# Editing a minibinder against an archaeal exosome protein

The starting design was a 66-residue helical minibinder, modelled lying across the strands of an exosome protein from a Nitrososphaerales archaeon. All structures and outcomes described here were predicted by computer, and none was tested experimentally.

Target sequence, possibly a single domain: MNFSSIEITWLVHATENGDRIVKNLVELFLLSKDSIESYDLKGHFGNPILFHRARLTGDEADKFVYSLFSSLSDTNKKVLNLELSKYLDEHGALYIRIDKQSLCEGKVGMSEVDTIRIRLKPRSGLKPHKKLEYYRRLLS

Starting design: VDEKIVKEIKKLIQPIAREFEYKNLDRDSRKIVREFIEEEVLFRFGPNHKKEEVDRAVRQAIDELL

Modelled complex:
Amino acid sequence: MNFSSIEITWLVHATENGDRIVKNLVELFLLSKDSIESYDLKGHFGNPILFHRARLTGDEADKFVYSLFSSLSDTNKKVLNLELSKYLDEHGALYIRIDKQSLCEGKVGMSEVDTIRIRLKPRSGLKPHKKLEYYRRLLS
Amino acid sequence: VDEKIVKEIKKLIQPIAREFEYKNLDRDSRKIVREFIEEEVLFRFGPNHKKEEVDRAVRQAIDELL
């Protein structure tokens, strides 16, 4: 077990198909539907926005991470590996954004806007080079 | 000094607060929107800054703007 937690969040606007997003998170990333907390946020009149959050620990976190990285294309892995420092904070947490529209279509792509936000928090006590070694192994 | 990053964070969160009509939300919904904002700011600014600095700046930006 290499992660203390994995945090996954996303919004669903009234015009979006939230069920397809969940379906593909379950099928492609093995996210348990029971791990998803949902908050109905009443925005503009008659236009609700759903906020979804999942927090994974233990074996579920490890399975999610393996499935996530296995679903990335070789091109996405190469880009992420080359620019890894742009996605890490000073504590070695890794910040990944998956394109929400692509995921609705069953495709996994990275983007910067309107995303599934995934933060991987490494377990405490790992040395920085061990964290980097693990990430690079996942990206290889 | 820190006011520059607070100003940039305010630019990021203003459209979010407007989209959710933050002033019209009940207390529980406001709390959830603040958590969403904090995560959005962390994803945008976290890799380029110290996390503690980002956390402090976003709290200041929320307090002043919202």
């Amino acid at each position: 077990m290499n992660f203390s937690s994995i945090e996954i969040t996303w919004l669903v606007h009234a015009t979006e198909n939230g069920d397809r997003i969940v379906k593909n998170l379950v099928e492609l990333f093995l996210l348990s539907k029971d791990s998803i907390e949902s908050y109905d946020l009443k925005g503009h009149f008659g236009n609700p926005i759903l906020f979804h959050r999942a927090r994974l620990t233990g074996d579920e976190a490890d399975k999610f991470v393996y499935s996530l990285f296995s679903s990335l294309s070789d091109t996405n892995k190469k880009v992420l590996n080359l620019e890894l420092s742009k996605y890490l904070d000073e504590h070695g947490a890794l910040y990944i954004r998956i394109d929400k529209q692509s995921l609705c279509e069953g495709k996994v792509g990275m983007s910067e806007v309107d995303t599934i936000r995934i933060r991987l928090k490494p377990r405490s006590g790992l040395k920085p080079h061990k964290k980097l070694e693990y990430y690079r192994r996942l990206l290889s | 000094v820190d006011e520059k990053i607070v100003k940039e964070i305010k630019k990021l969160i203003q459209p979010i607060a407007r989209e959710f009509e933050y002033k019209n939300l009940d207390r529980d919904s406001r709390k959830i929107v603040r958590e969403f904002i904090e995560e959005e700011v962390l994803f945008r600014f976290g890799p380029n800054h110290k996390k503690e600095e980002v956390d402090r700046a976003v709290r200041q930006a929320i307090d002043e703007l919202l």

The binder's second helix made most of the contacts. Its Ile32, Val33 and Phe36, together with Phe20 from the preceding loop, covered a largely hydrophobic patch formed by target Leu11, Tyr39, Leu41, Ile49 and Phe51. Binder Glu35 formed a salt bridge with target Arg53, as Glu39 and Glu40 did with target Arg117. Farther along, binder Leu42, Phe43 and Pro47 gathered around target Tyr95. From the first helix, Glu19 hydrogen-bonded to target His13.

## Glu19Phe + Phe43Met

Glu19Phe + Phe43Met was inferior to the starting design by the score. Phe19 rested against target His13 and Asp114 but could not make the glutamate's hydrogen bond. Met43 kept target Tyr95 while exchanging Arg97, Arg117, Ile118 and Arg119 for Tyr87 and Asp89, and the binder shifted.

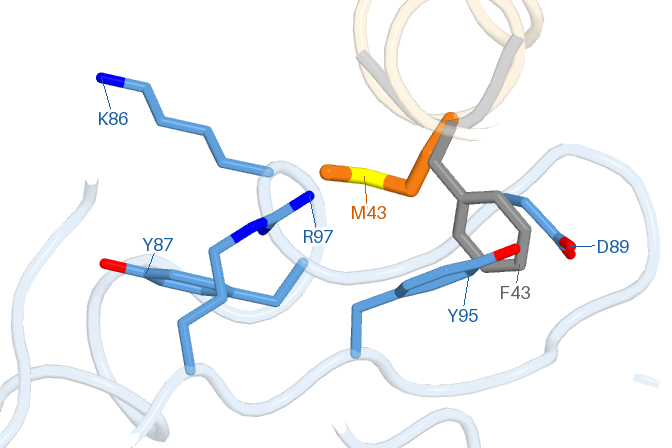
Phe43Met, with the old binder laid onto the new pose, showing the old side chain in gray, the new in orange and target Lys86, Tyr87, Asp89, Tyr95 and Arg97 in blue. Here and below, any dashes link polar atoms that lie close in one sampled model; the text counts only contacts that most of the models share.

## Ile32Phe + Leu42Met

With Ile32Phe + Leu42Met, the modelled interface deteriorated. Ile32 had touched target Tyr39, Leu41 and Phe51, whereas the larger ring reached only Tyr39. Met42 held target Tyr95 but lost Arg119. Both replacements were hydrophobic, suggesting that shape mattered too.

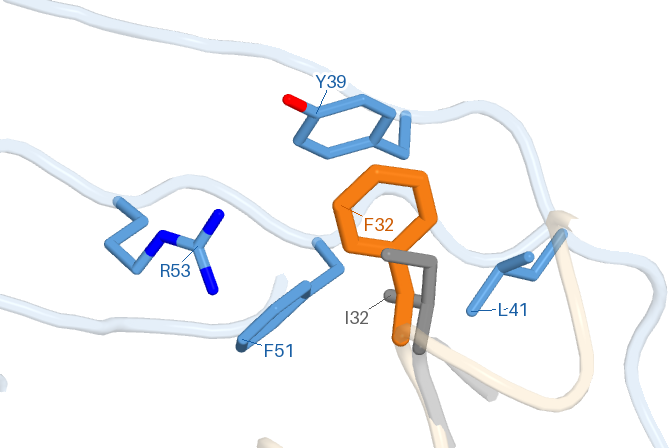
Ile32Phe beside target Tyr39, Leu41, Phe51 and Arg53.

## Ser29Trp + Phe43Asp

The Ser29Trp + Phe43Asp candidate was far inferior by the score and could not be placed reliably on the target. Ser29 had only grazed target Asp40 and Leu41, while Phe43 had packed extensively. Either added bulk or the missing ring might have been responsible, but there were no dependable new contacts to examine.

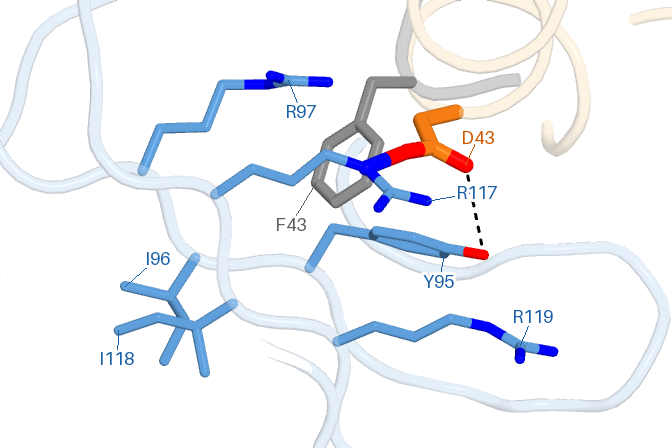
Phe43Asp with target residues including Tyr95, Arg97, Arg117 and Arg119.

## Glu19Thr + Lys51Thr

The modelled interface deteriorated under Glu19Thr + Lys51Thr. The shorter Thr19 still met target Ile49 but lost the hydrogen bond to His13. Thr51 gave up only marginal contact with target Glu90 and His91, making position 19 the likelier cause, though it was not tested alone.

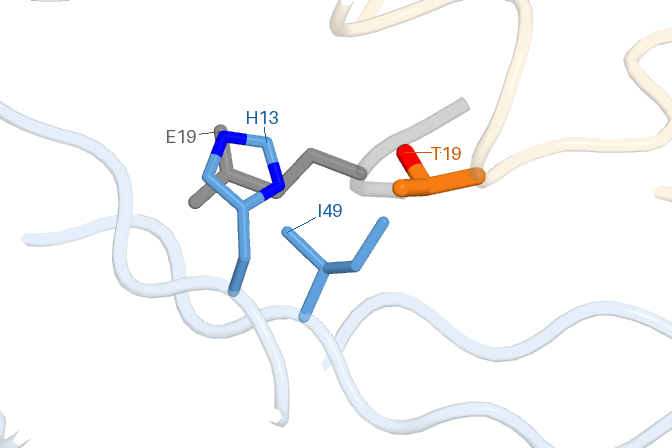
Glu19Thr near target His13 and Ile49, with the old binder laid onto the new pose.

## Phe20Val + Phe36Ile

By the score, Phe20Val + Phe36Ile was far inferior, and no trustworthy pose emerged. Both rings had touched target Leu11 and between them covered Leu41, Ile49 and Phe51. The smaller, branched side chains probably could not span this patch.

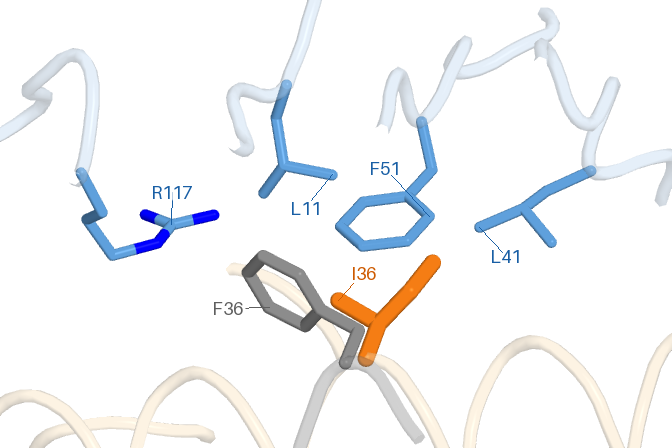
Phe36Ile with target Leu11, Leu41, Phe51 and Arg117.

## Leu42Glu + Phe43Gly

Leu42Glu + Phe43Gly proved inferior by the score. Glu42 stayed against target Tyr95 and gained salt bridges to Arg117 and Arg119, but Gly43, lacking a side chain, scarcely reached the target. Binder Glu40 also lost its bridge to target Arg117. The new charge pairs apparently did not offset these losses.

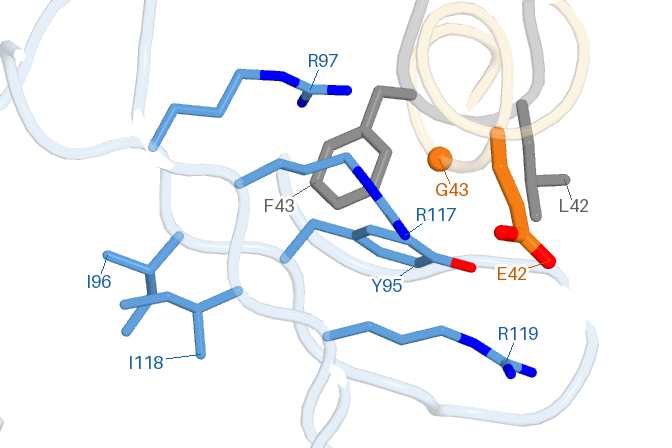
Leu42Glu + Phe43Gly with target residues including Tyr95, Arg97, Arg117 and Arg119.

## Glu35Asp + Arg59Lys

Glu35Asp + Arg59Lys was about level by the score, so the starting design remained the running best. Both edits preserved charge. Asp35, though shorter, still bridged to target Arg53, and position 59 on the binder's third helix had no stable target contact before or after.

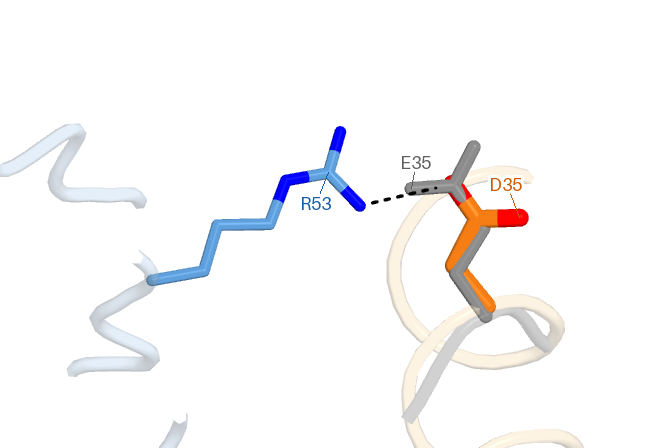
Glu35Asp beside target Arg53.

## Glu19Asn + Phe43Asn

The candidate carrying Glu19Asn + Phe43Asn was far inferior by the score, and its placement was uncertain. Short, neutral amides replaced both the glutamate bonded to target His13 and the ring beside target Tyr95, possibly loosening two separate anchors at once.

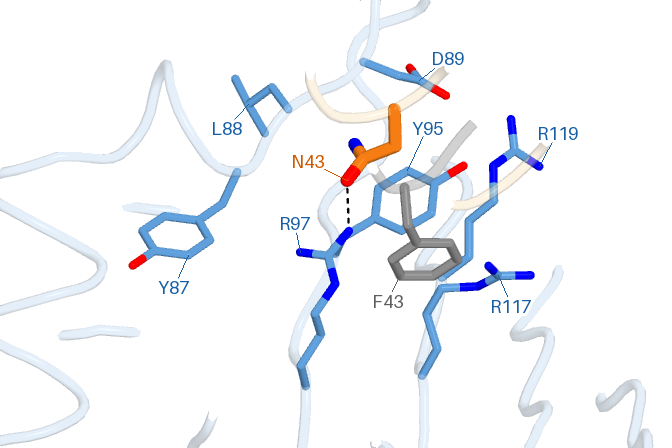
Phe43Asn with target residues including Tyr87, Tyr95, Arg97 and Arg117.

## Glu39Ile + Pro47Asp

After Glu39Ile + Pro47Asp, the modelled interface deteriorated. Ile39 removed a negative charge near target Glu7 and packed against Thr9, but sacrificed the hydrogen bond to Thr9 and the salt bridge to Arg117. Asp47 lost the proline's contacts with target Tyr87 and Tyr95. Any relief from charge repulsion seemed to be outweighed.

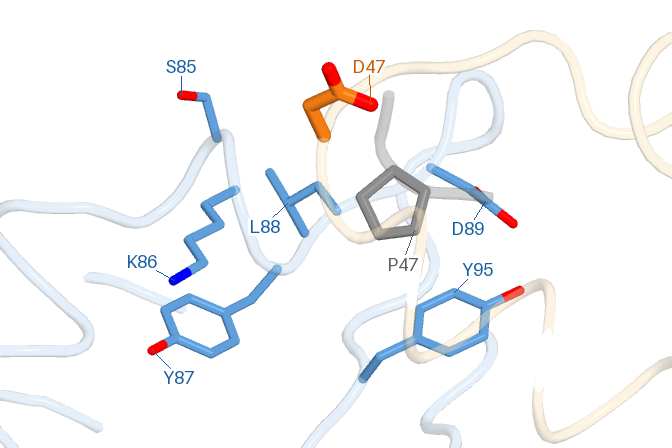
Pro47Asp with target Ser85 through Asp89 and Tyr95.

## Glu21Thr + Pro47Trp

Glu21Thr + Pro47Trp was inferior to the running best by the score. Thr21 merely brushed target Lys42 and His44, where the glutamate had made no lasting contact. Trp47 found no stable partner, suggesting that compact proline fitted target Tyr87 and Tyr95 better than a large ring did.

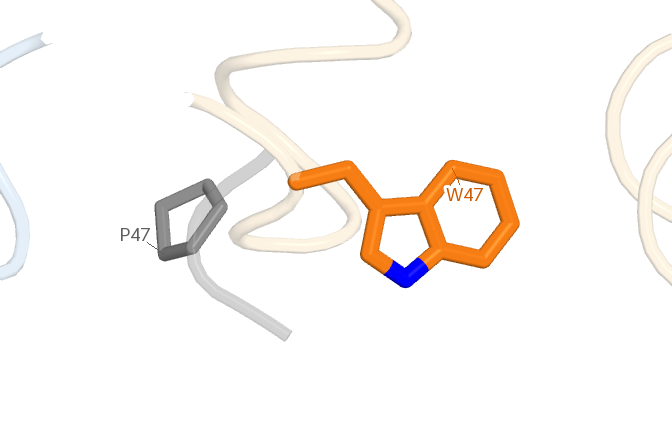
Pro47Trp, with the old binder laid onto the new pose and no target residue close enough to draw.

## Glu19Gln + Ile32Phe

The modelled interface deteriorated with Glu19Gln + Ile32Phe. Glutamine is about the size of glutamate, yet Gln19 lost the hydrogen bond to target His13, hinting that the carboxylate mattered. Phe32 touched target Tyr39 and Phe51 but again missed Leu41.

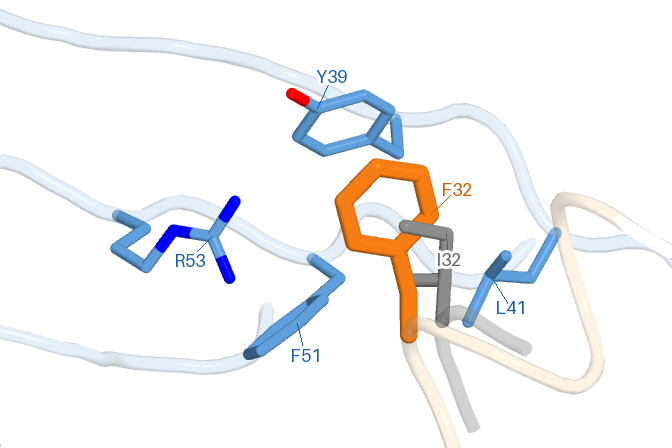
Ile32Phe with target Tyr39, Leu41, Phe51 and Arg53.

## Leu25Gln + Phe43His

Leu25Gln + Phe43His was superior by the score and became the running best, so both edits were carried forward. Leu25 had hardly reached target Lys42, whereas the amide of Gln25 hydrogen-bonded to that residue's backbone. His43 kept packing against target Tyr95, Arg117 and Ile118, lost Arg119, and bonded through its own backbone to Arg97. Binder Glu19 also gained a backbone-to-backbone hydrogen bond with target His44.

Unlike methionine, aspartate, glycine or asparagine, histidine preserved a flat aromatic ring, and its polarity plausibly suited a site lined with tyrosine and arginine. Neither edit was tried alone, so their contributions could not be separated.

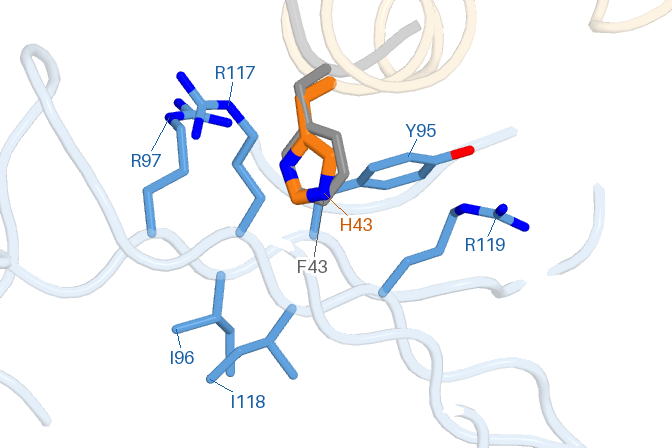
Phe43His with target Tyr95, Ile96, Arg97, Arg117, Ile118 and Arg119.

## Glu39Asp + Pro47Lys

Adding Glu39Asp + Pro47Lys made the modelled interface deteriorate sharply. Asp39 bridged to target Arg117 as well as Arg119, but left Thr9 and lay near the like charge of Glu7. Lys47 traded target Tyr87 and Tyr95 for Asp89 and the backbone of Ser85. Meanwhile, binder Ile32 and Val33 lost target Leu41, and binder Phe36 lost target Leu11. The extra polar contacts appeared to be poor compensation for this hydrophobic packing.

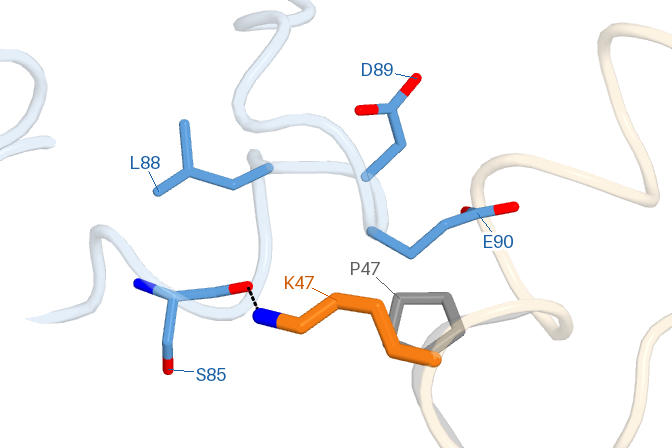
Pro47Lys near target Ser85, Leu88, Asp89 and Glu90, with the old binder laid onto the new pose.

## Phe20Trp + Phe36Trp

With Phe20Trp + Phe36Trp, the modelled interface improved, and both edits joined the running best. Trp36 retained target Leu11 and Phe51, gave up Arg117, and both packed against and hydrogen-bonded to Thr9. Its indole NH supplied a donor that phenylalanine lacks. Trp20 kept only target Leu41 among its former partners.

The binder also shifted, bringing its Pro15 onto target Val113 and Asp114 and its Ile16 onto target Leu11, while its Glu35 lost the bridge to target Arg53. The gain may have reflected this new seating as much as either ring's own contacts.

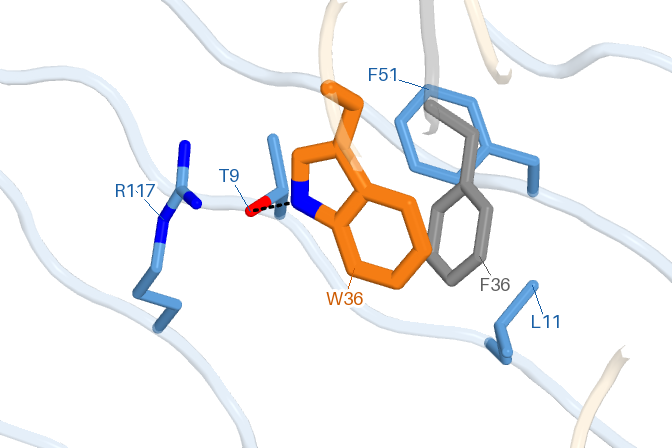
Phe36Trp beside target Thr9, Leu11, Phe51 and Arg117.

## Glu19Gly + Glu39Asp

Against the new running best, Glu19Gly + Glu39Asp was far inferior by the score. Gly19 kept the backbone bond to target His44 but lost His13 and Ile49. The shorter Asp39 held target Arg119 and let go of Arg117. The binder's loop also lost hydrogen bonds to target Asp40 and Lys42, so the disturbance spread beyond the edited sites.

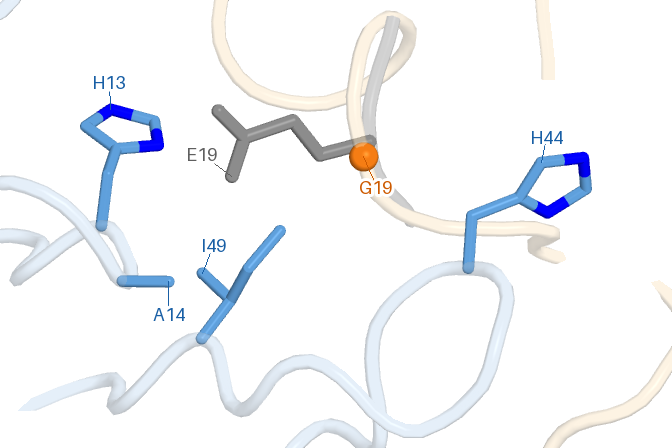
Glu19Gly with target His13, Ala14, His44 and Ile49.

## Glu19His + Gln25Lys

Glu19His + Gln25Lys brought a large deterioration in the modelled interface. His19 still touched target His13 but no longer hydrogen-bonded to it or reached Ile49. Lys25 kept the bond to the backbone of target Lys42 while losing Asp40 and Leu41. Glutamine's side chain can both donate and accept hydrogen bonds, whereas lysine's only donates, which may explain part of the loss.

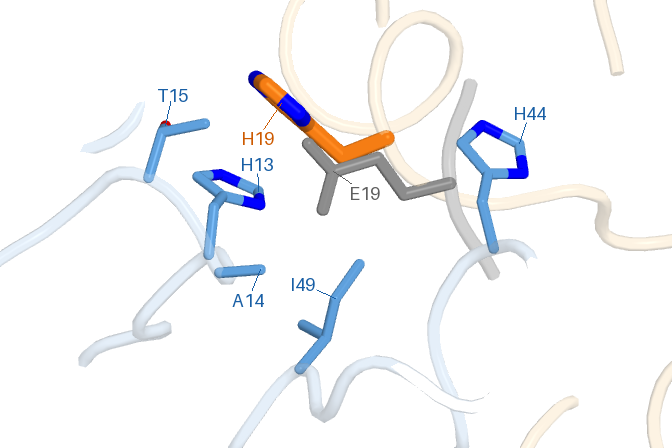
Glu19His with target His13, Ala14, Thr15, His44 and Ile49.

## The resulting design and what this target wants

The overall best design carried Phe20Trp + Leu25Gln + Phe36Trp + Phe43His. It was far superior to the start by the score, and its interface was predicted with confidence.

Final design: VDEKIVKEIKKLIQPIAREWEYKNQDRDSRKIVREWIEEEVLHRFGPNHKKEEVDRAVRQAIDELL

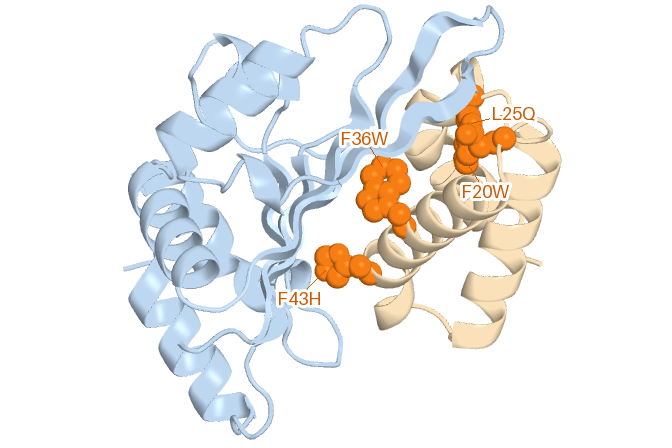
The whole final complex, with the target pale blue, the binder pale orange and side chains that differ from the start as orange spheres.

Because edits came in pairs, preferences at single positions remained inferences. Over target Leu11, Leu41 and Phe51, the predictions favored large aromatics at binder positions 20 and 36, especially the tryptophan pair, with isoleucine alongside at 32. At the edge of that patch they favored glutamate at 19, bonded to target His13, and glutamine at 25, bonded to the backbone of target Asp40 and Lys42.

Facing target Arg97, Arg117 and Arg119, the favored design kept glutamates at binder positions 39 and 40. Nearby, the predictions preferred proline at 47 and a ring at 43, where histidine ultimately packed against target Tyr87, Asp89 and Tyr95 and hydrogen-bonded to Arg97 and the backbone of Lys86 and Leu88.

The predictions argued against shrinking the binder's aromatic anchors, replacing its Glu19 or Pro47, enlarging its Ile32 to phenylalanine, shortening its Glu39, or gaining salt bridges at the expense of packing.